Scientist: The target is a bacterial HPt domain-containing protein, with this sequence: MSEGNELIDMEEILEIMDNDLELINECFQDFMNEYPQMLKNIQNAILSGDAKGLDSHAHKLKGSLRYLAASKTADIASKLEYKGKTGELEGTESILETLSESCEKLKVFMNAYKS

The starting binder is a nanobody: EVQLVESGGGLVQAGGSLRLSCAASGRTDEIYAMGWFRQAPGKERTFVARIFLRIGRPYYADSVKGRFTISRDNAKNTVYLQMNSLKPEDTAIYYCAARALPSSRGIYRYWGQGTQVTVSS

Where do they meet?

Colleague: At a mostly helical site, where the target's hydrophobic Ile16, Met17, Leu23 and Tyr67 lie among acidic residues, including Asp18 and Asp20 in a loop. All three binder CDR loops take part. Numbering is sequential along each chain, not by an antibody scheme. Every structure and shift in binding here is computed, not measured.

Scientist: The first mutant takes the binder's Pro102 to Asp and Ser104 to Pro, in CDR3. Pro102 has no steady contact, and Ser104 only grazes target Glu15. Is complex formation favoured or disfavoured?

Colleague: Favoured, in the prediction, so this becomes the baseline. Neither new residue holds the target, but salt bridges appear from binder Glu30 to target Arg66 and binder Arg105 to target Glu12. The pair may act by reshaping the loop.

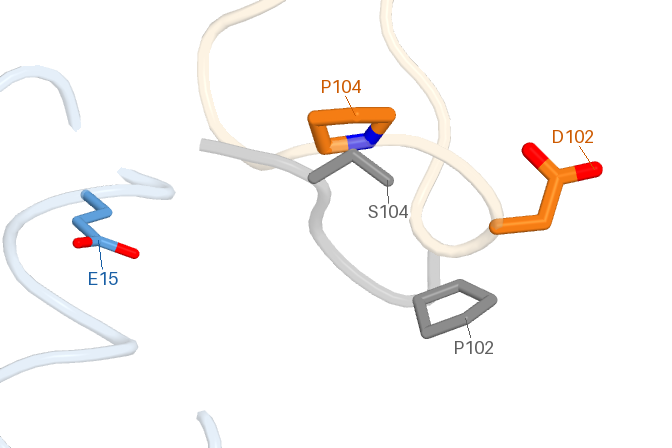
Ser104 to Pro and Pro102 to Asp, with old side chains gray, new ones orange and target Glu15 blue. Dashes in these pictures mark polar contacts in a single prediction; some don't hold up in repeat predictions, and the text doesn't count them.

Scientist: Tyr32 in CDR1 rests on target Ile16 and Tyr67, and Arg50 in CDR2 pairs with target Asp18. Is Tyr32 to Phe with Arg50 to Asn neutral for binding?

Colleague: No, it's predicted to be very detrimental. Phe32 keeps the packing, but Asn50 hardly reaches Asp18, and the binder's Arg105 loses its bridge to target Glu12. The lost charge pairs probably outweigh new hydrogen bonds elsewhere.

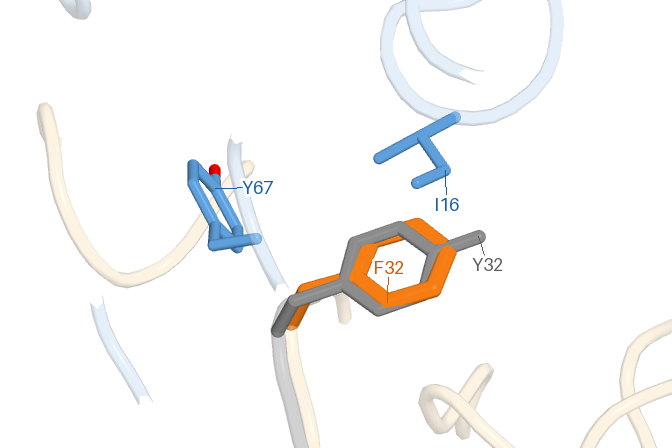
Tyr32 to Phe, with target Ile16 and Tyr67.

Scientist: Take Tyr32 to Phe again, at that same patch, now with Ala33 to Leu, where the alanine has no steady contact. Weaker or stronger?

Colleague: Weaker, as modelled. Phe32 packs as before and Leu33 finds no partner. Salt bridges rearrange, with binder Arg99 trading target Asp18 for Glu15 and binder Glu30 releasing target Arg66. The loops may shift, though neither mutation can be blamed alone.

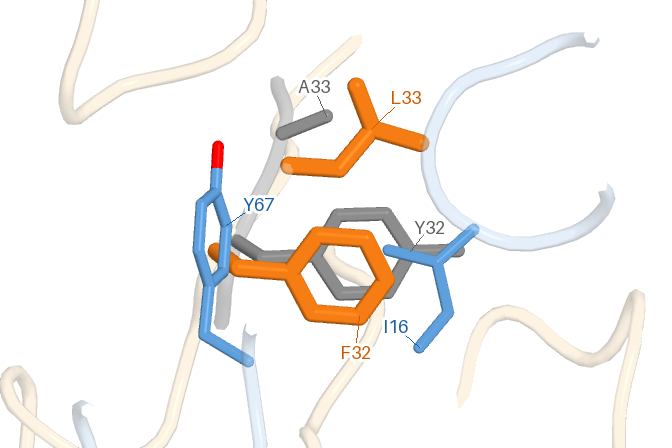
Tyr32 to Phe and Ala33 to Leu, with target Ile16 and Tyr67.

Scientist: Phe52 in CDR2 lies against target Ile16, Met17, Asp18 and Leu23, while Arg105 in CDR3 bridges to target Glu12 and Glu15. Does Phe52 to Ile with Arg105 to His strengthen binding?

Colleague: No, predicted binding gets far weaker. No reliable arrangement of the complex emerges, so there are no new contacts to interpret. Giving up a broad ring and a long cation together may remove too much support.

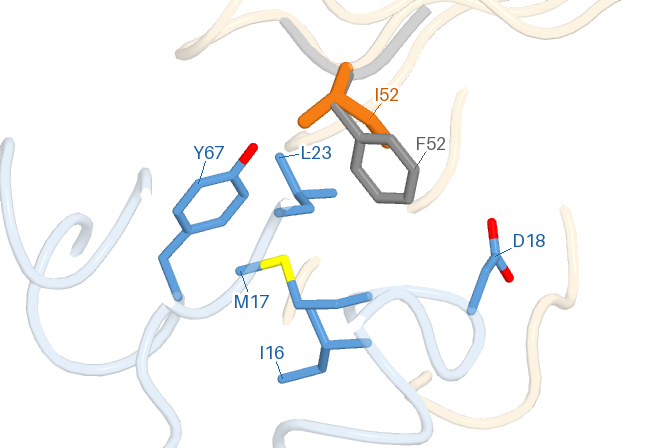
Phe52 to Ile, with target Ile16, Met17, Asp18 and Leu23.

Scientist: Ile55 in CDR2 touches target Leu23, Glu26, Cys27 and Asp30, while Ser103 in CDR3 has no lasting contact. Does Ile55 to Val with Ser103 to Gly tend to improve or spoil binding?

Colleague: It tends to improve it in the prediction, and both join the baseline. Val55 keeps those partners except Leu23, and Gly103 stays free. Binder Arg57 gains a bridge to target Glu22, although Arg105 loses its bridge to target Glu15 and nears the positive Arg66. Smaller residues may let the loops settle better.

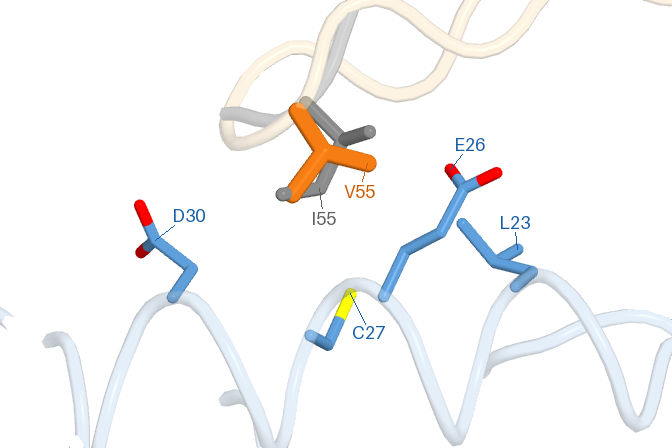
Ile55 to Val, with target Leu23, Glu26, Cys27 and Asp30.

Scientist: Asp29 in CDR1 hydrogen-bonds to target His59, and Val55 sits on target Glu26, Cys27 and Asp30. Should I expect Asp29 to Leu with Val55 to Tyr to leave binding intact?

Colleague: Expect a large change for the worse. Leu29 loses His59, and Tyr55 meets target Leu23 and Cys27 but neither acid. Leucine's side chain cannot hydrogen-bond, and the bulky tyrosine may displace CDR2.

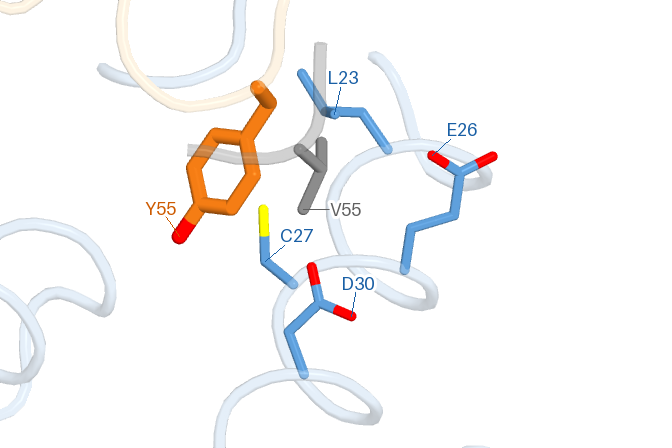
Val55 to Tyr, with target Leu23, Glu26, Cys27 and Asp30.

Scientist: Arg50 and CDR3's Arg99 both form salt bridges with target Asp18. Is the complex favoured or disfavoured by Arg50 to Asn with Arg99 to Ser?

Colleague: Disfavoured, the calculation says. Neither short, neutral replacement keeps a steady contact. Binder Tyr59 gains a hydrogen bond to target Asp20, but that seems poor compensation for stripping Asp18 of its positive partners.

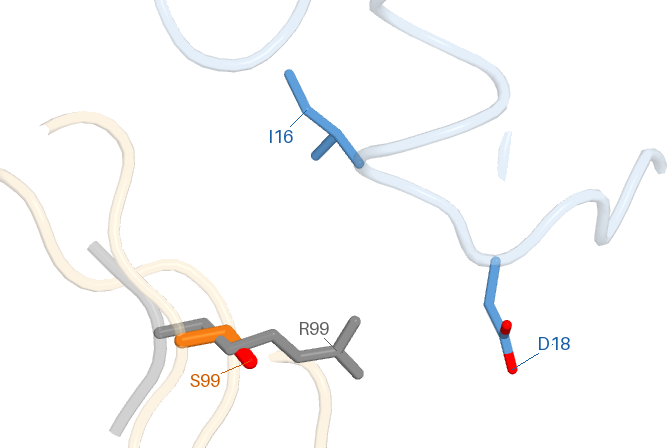
Arg99 to Ser, with target Ile16 and Asp18.

Scientist: While Arg50 holds target Asp18, Arg57 in the same loop bridges to target Asp20, Glu22 and Glu26. Is Arg50 to Tyr with Arg57 to Leu a neutral change?

Colleague: No, it's computed to be highly detrimental. Tyr50 still hydrogen-bonds to Asp18, but Leu57 only leans on target Leu23. The acidic cluster probably needs a polar partner, and Asp18 may miss the charge.

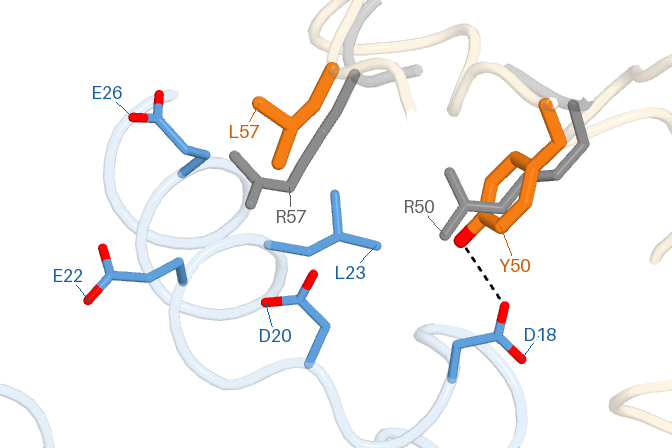
Arg57 to Leu and Arg50 to Tyr, with target Asp18, Asp20, Glu22 and Glu26.

Scientist: Consider Arg57 to Trp, at that acidic cluster, with Arg105 to Lys, where the arginine bridges to target Glu12 and lies along Glu15 and Ile16. Is this mutant weaker or stronger?

Colleague: Far weaker, by prediction. The binder cannot be placed with confidence, so contacts offer no explanation. Lysine preserves the charge, which makes the large tryptophan my suspect, but that is an inference.

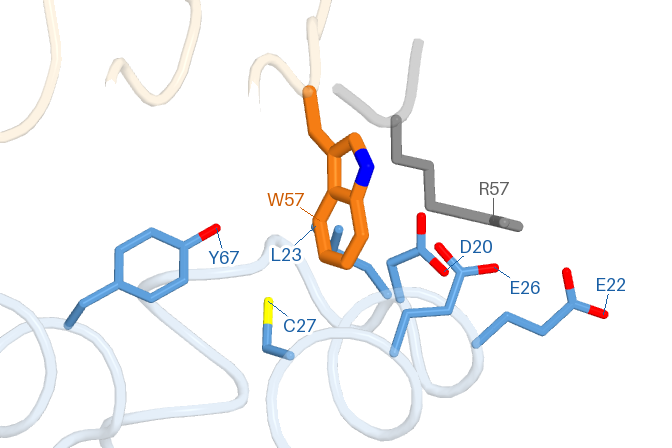
Arg57 to Trp, with target Asp20, Glu22, Leu23 and Glu26.

Scientist: Tyr32 covers target Ile16 and Tyr67, and Leu101 in CDR3 leans on target Arg66. Does Tyr32 to Lys with Leu101 to Ile strengthen binding?

Colleague: No, modelled binding gets much weaker. Lys32 keeps both partners and adds a hydrogen bond to Ile16's backbone, while Ile101 touches Arg66 and Tyr67. However, binder Phe52 loses Ile16 and Tyr67, and binder Glu30 loses Arg66. A charge may disturb this hydrophobic patch, or isoleucine's shape may fit poorly.

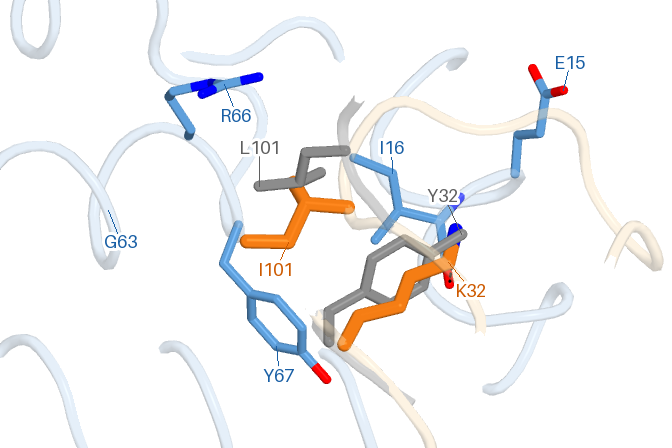
Tyr32 to Lys and Leu101 to Ile, with target Ile16, Arg66 and Tyr67.

Scientist: Val55 contacts target Glu26, Cys27 and Asp30, and Arg105 spans target Glu12, Glu15 and Ile16. Would Val55 to Ile with Arg105 to Gly leave binding intact, or change it?

Colleague: Change it for the worse, in the prediction. Ile55 meets target Leu23 and Cys27, and Gly105 merely brushes Glu15 and Ile16. A new backbone hydrogen bond between binder Gly106 and Glu15 apparently cannot replace the lost packing and salt bridges.

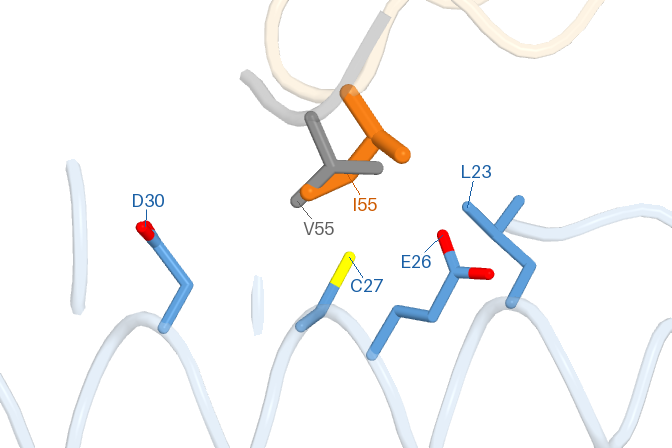
Val55 to Ile, with target Leu23, Glu26, Cys27 and Asp30.

Scientist: Arg57 pairs with target Asp20, Glu22 and Glu26, while its neighbour Pro58 has no steady contact. Do Arg57 to His and Pro58 to Thr favour or disfavour the complex?

Colleague: They're predicted to favour it, and both enter the baseline. His57 hydrogen-bonds to Asp20 and Glu26 and rests on target Leu23, while binder Tyr59 also bonds to Asp20. Hydrogen bonds can apparently replace salt bridges here. Thr58 has no stable partner, though removing proline may relax the loop.

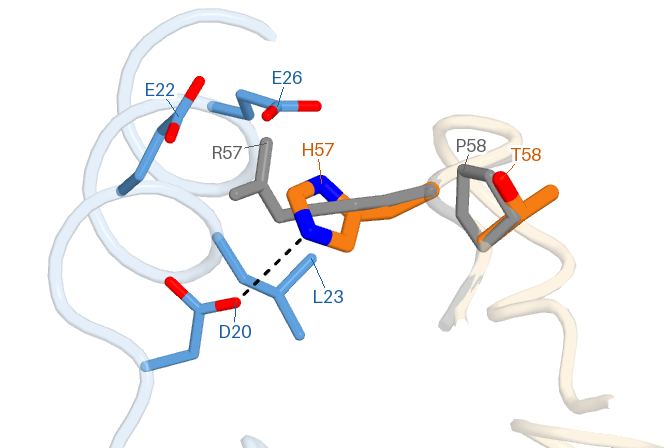
Arg57 to His and Pro58 to Thr, with target Asp20, Glu22, Leu23 and Glu26.

Scientist: Phe52 now touches target Met17, Asp18 and Leu23. Leu101 lies against target Arg66 and Tyr67, its backbone hydrogen-bonded to Arg66. Weaker or stronger with Phe52 to Trp and Leu101 to Trp?

Colleague: Weaker, as computed. Trp52 keeps the same partners and Trp101 adds target Ile16, but binder Val55 loses target Glu26 and binder Tyr59 loses target Asp20. Despite gains elsewhere, the larger rings may push neighbours out of position.

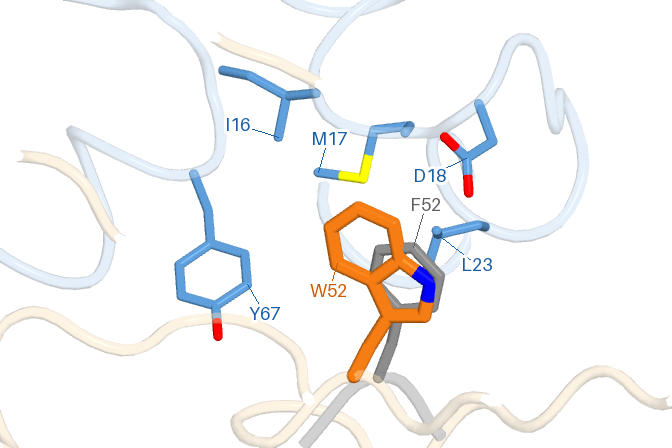
Phe52 to Trp, with target Met17, Asp18 and Leu23.

Scientist: Starting from those same contacts, does Phe52 to His with Leu101 to Tyr strengthen binding?

Colleague: No, binding is predicted to weaken. His52 hydrogen-bonds to target Asp18 and Tyr67 but leaves Leu23, and Tyr101 bonds to Tyr67's backbone. Binder Val55 loses packing, and binder Asp29 its hydrogen bond to target His59. The new polar contacts probably don't repay those losses.

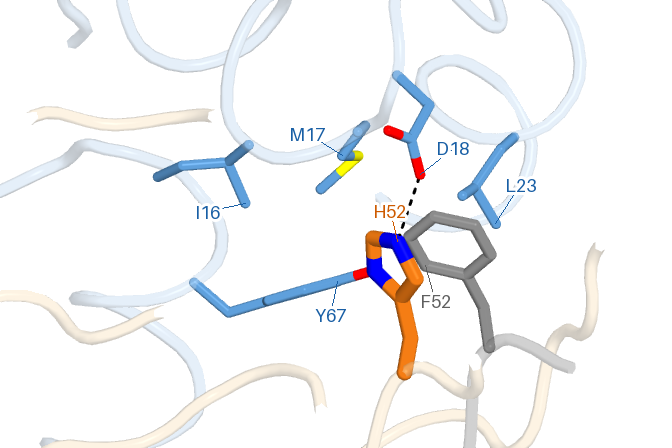
Phe52 to His, with target Met17, Asp18, Leu23 and Tyr67.

Scientist: With Leu101 on target Arg66 and Tyr67, and Arg105 bridging to target Glu12, does Leu101 to Ile plus Arg105 to Tyr tend to improve or spoil binding?

Colleague: It tends to spoil it, as modelled. Ile101 adds target Ile16 but lacks the backbone bond to Arg66, and Tyr105 offers Glu12 a hydrogen bond in place of a salt bridge. Binder Glu30 also releases Arg66, so poorer charge pairing is a plausible cause.

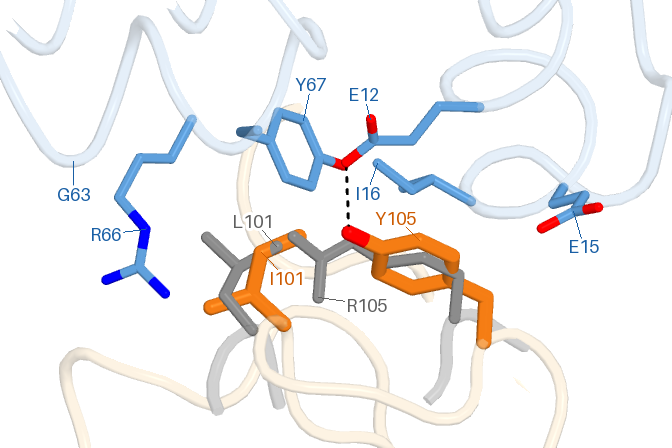
Arg105 to Tyr and Leu101 to Ile, with target Glu12, Ile16, Arg66 and Tyr67.

Scientist: Arg54 in CDR2 hydrogen-bonds to target Ser64 and touches Asp30 and Tyr67. Should I expect Arg54 to Glu, with Leu101 to Phe beside target Arg66 and Tyr67, to leave binding intact?

Colleague: Expect it to become far worse. Glu54 keeps the Ser64 bond but brings a negative charge near target Asp30, which likely repels it. Phe101 retains the packing without the backbone bond to Arg66, and may contribute too.

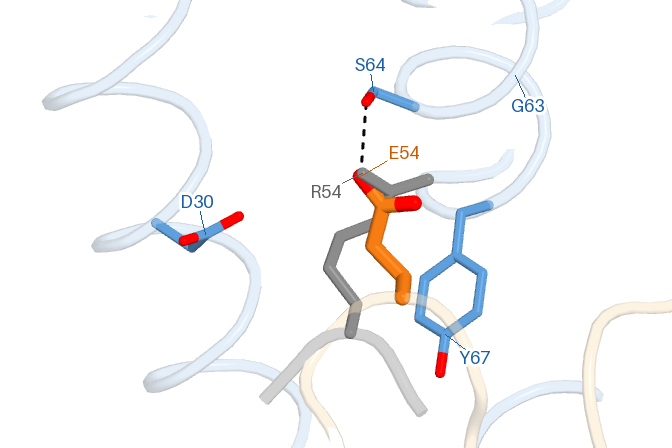
Arg54 to Glu, with target Asp30, Ser64 and Tyr67.

Scientist: And Arg54 to Asn, at that same spot, with Arg105 to Lys, along target Glu12, Glu15 and Ile16? Is complex formation favoured or disfavoured?

Colleague: Neither; predicted binding is about the same, and the baseline stays. Asn54 touches only target Tyr67, while Lys105 keeps the packing and the Glu12 bridge. This suggests that position 54 can do without a positive charge, and that either cation can serve at 105.

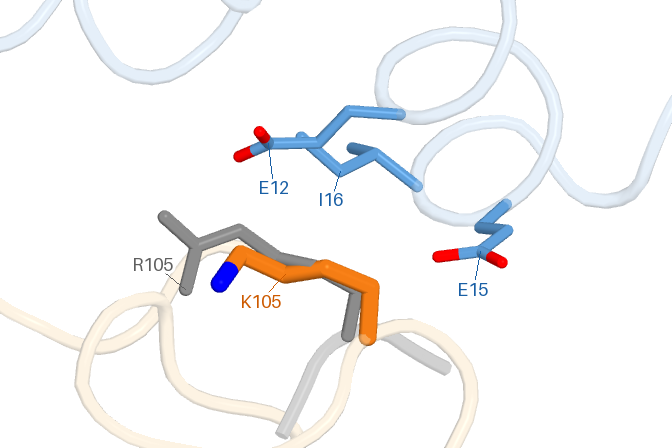
Arg105 to Lys, with target Glu12, Glu15 and Ile16.

Scientist: Which design comes out best overall?

Colleague: The one carrying Ile55 to Val, Arg57 to His, Pro58 to Thr, Pro102 to Asp, Ser103 to Gly and Ser104 to Pro. It is predicted to bind far better than the start, with a confidently modelled interface: EVQLVESGGGLVQAGGSLRLSCAASGRTDEIYAMGWFRQAPGKERTFVARIFLRVGHTYYADSVKGRFTISRDNAKNTVYLQMNSLKPEDTAIYYCAARALDGPRGIYRYWGQGTQVTVSS

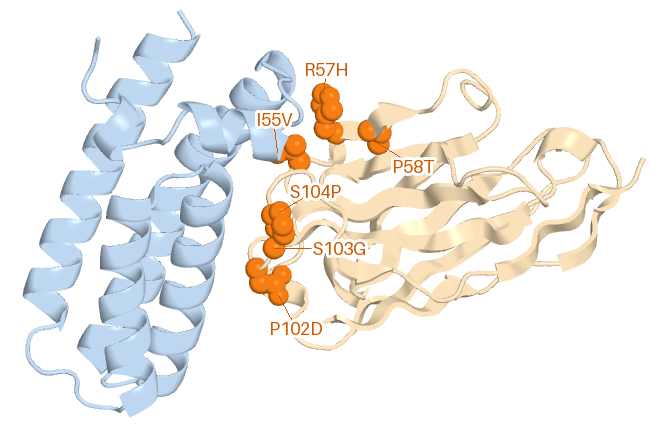
The final complex, with the target pale blue, the binder pale orange and side chains that differ from the start as orange spheres.

Scientist: So what does this target want from a binder?

Colleague: The predictions favour moderately sized hydrophobic side chains surrounded by polar partners. The binder's Tyr32, Phe52 and Leu101 cover target Ile16, Met17, Leu23 and Tyr67, with a compact Val55 against target Cys27.

Around them, the favoured binder offers Arg50 and Arg99 to target Asp18, a long cation at 105 to target Glu12, and hydrogen-bonding His57 and Tyr59 to target Asp20. Its own acids, Asp29 and Glu30, meet target His59 and Arg66. Binder positions 58 and 102 to 104 may help through loop shape.

The mutations come in pairs, so individual preferences remain inferences. Still, the predictions argue against bigger rings at 52 and 101, bulk at 55, leucine or tryptophan at 57, lysine at 32, an acid at 54, and removing the positive charges that face target Asp18 and Glu12.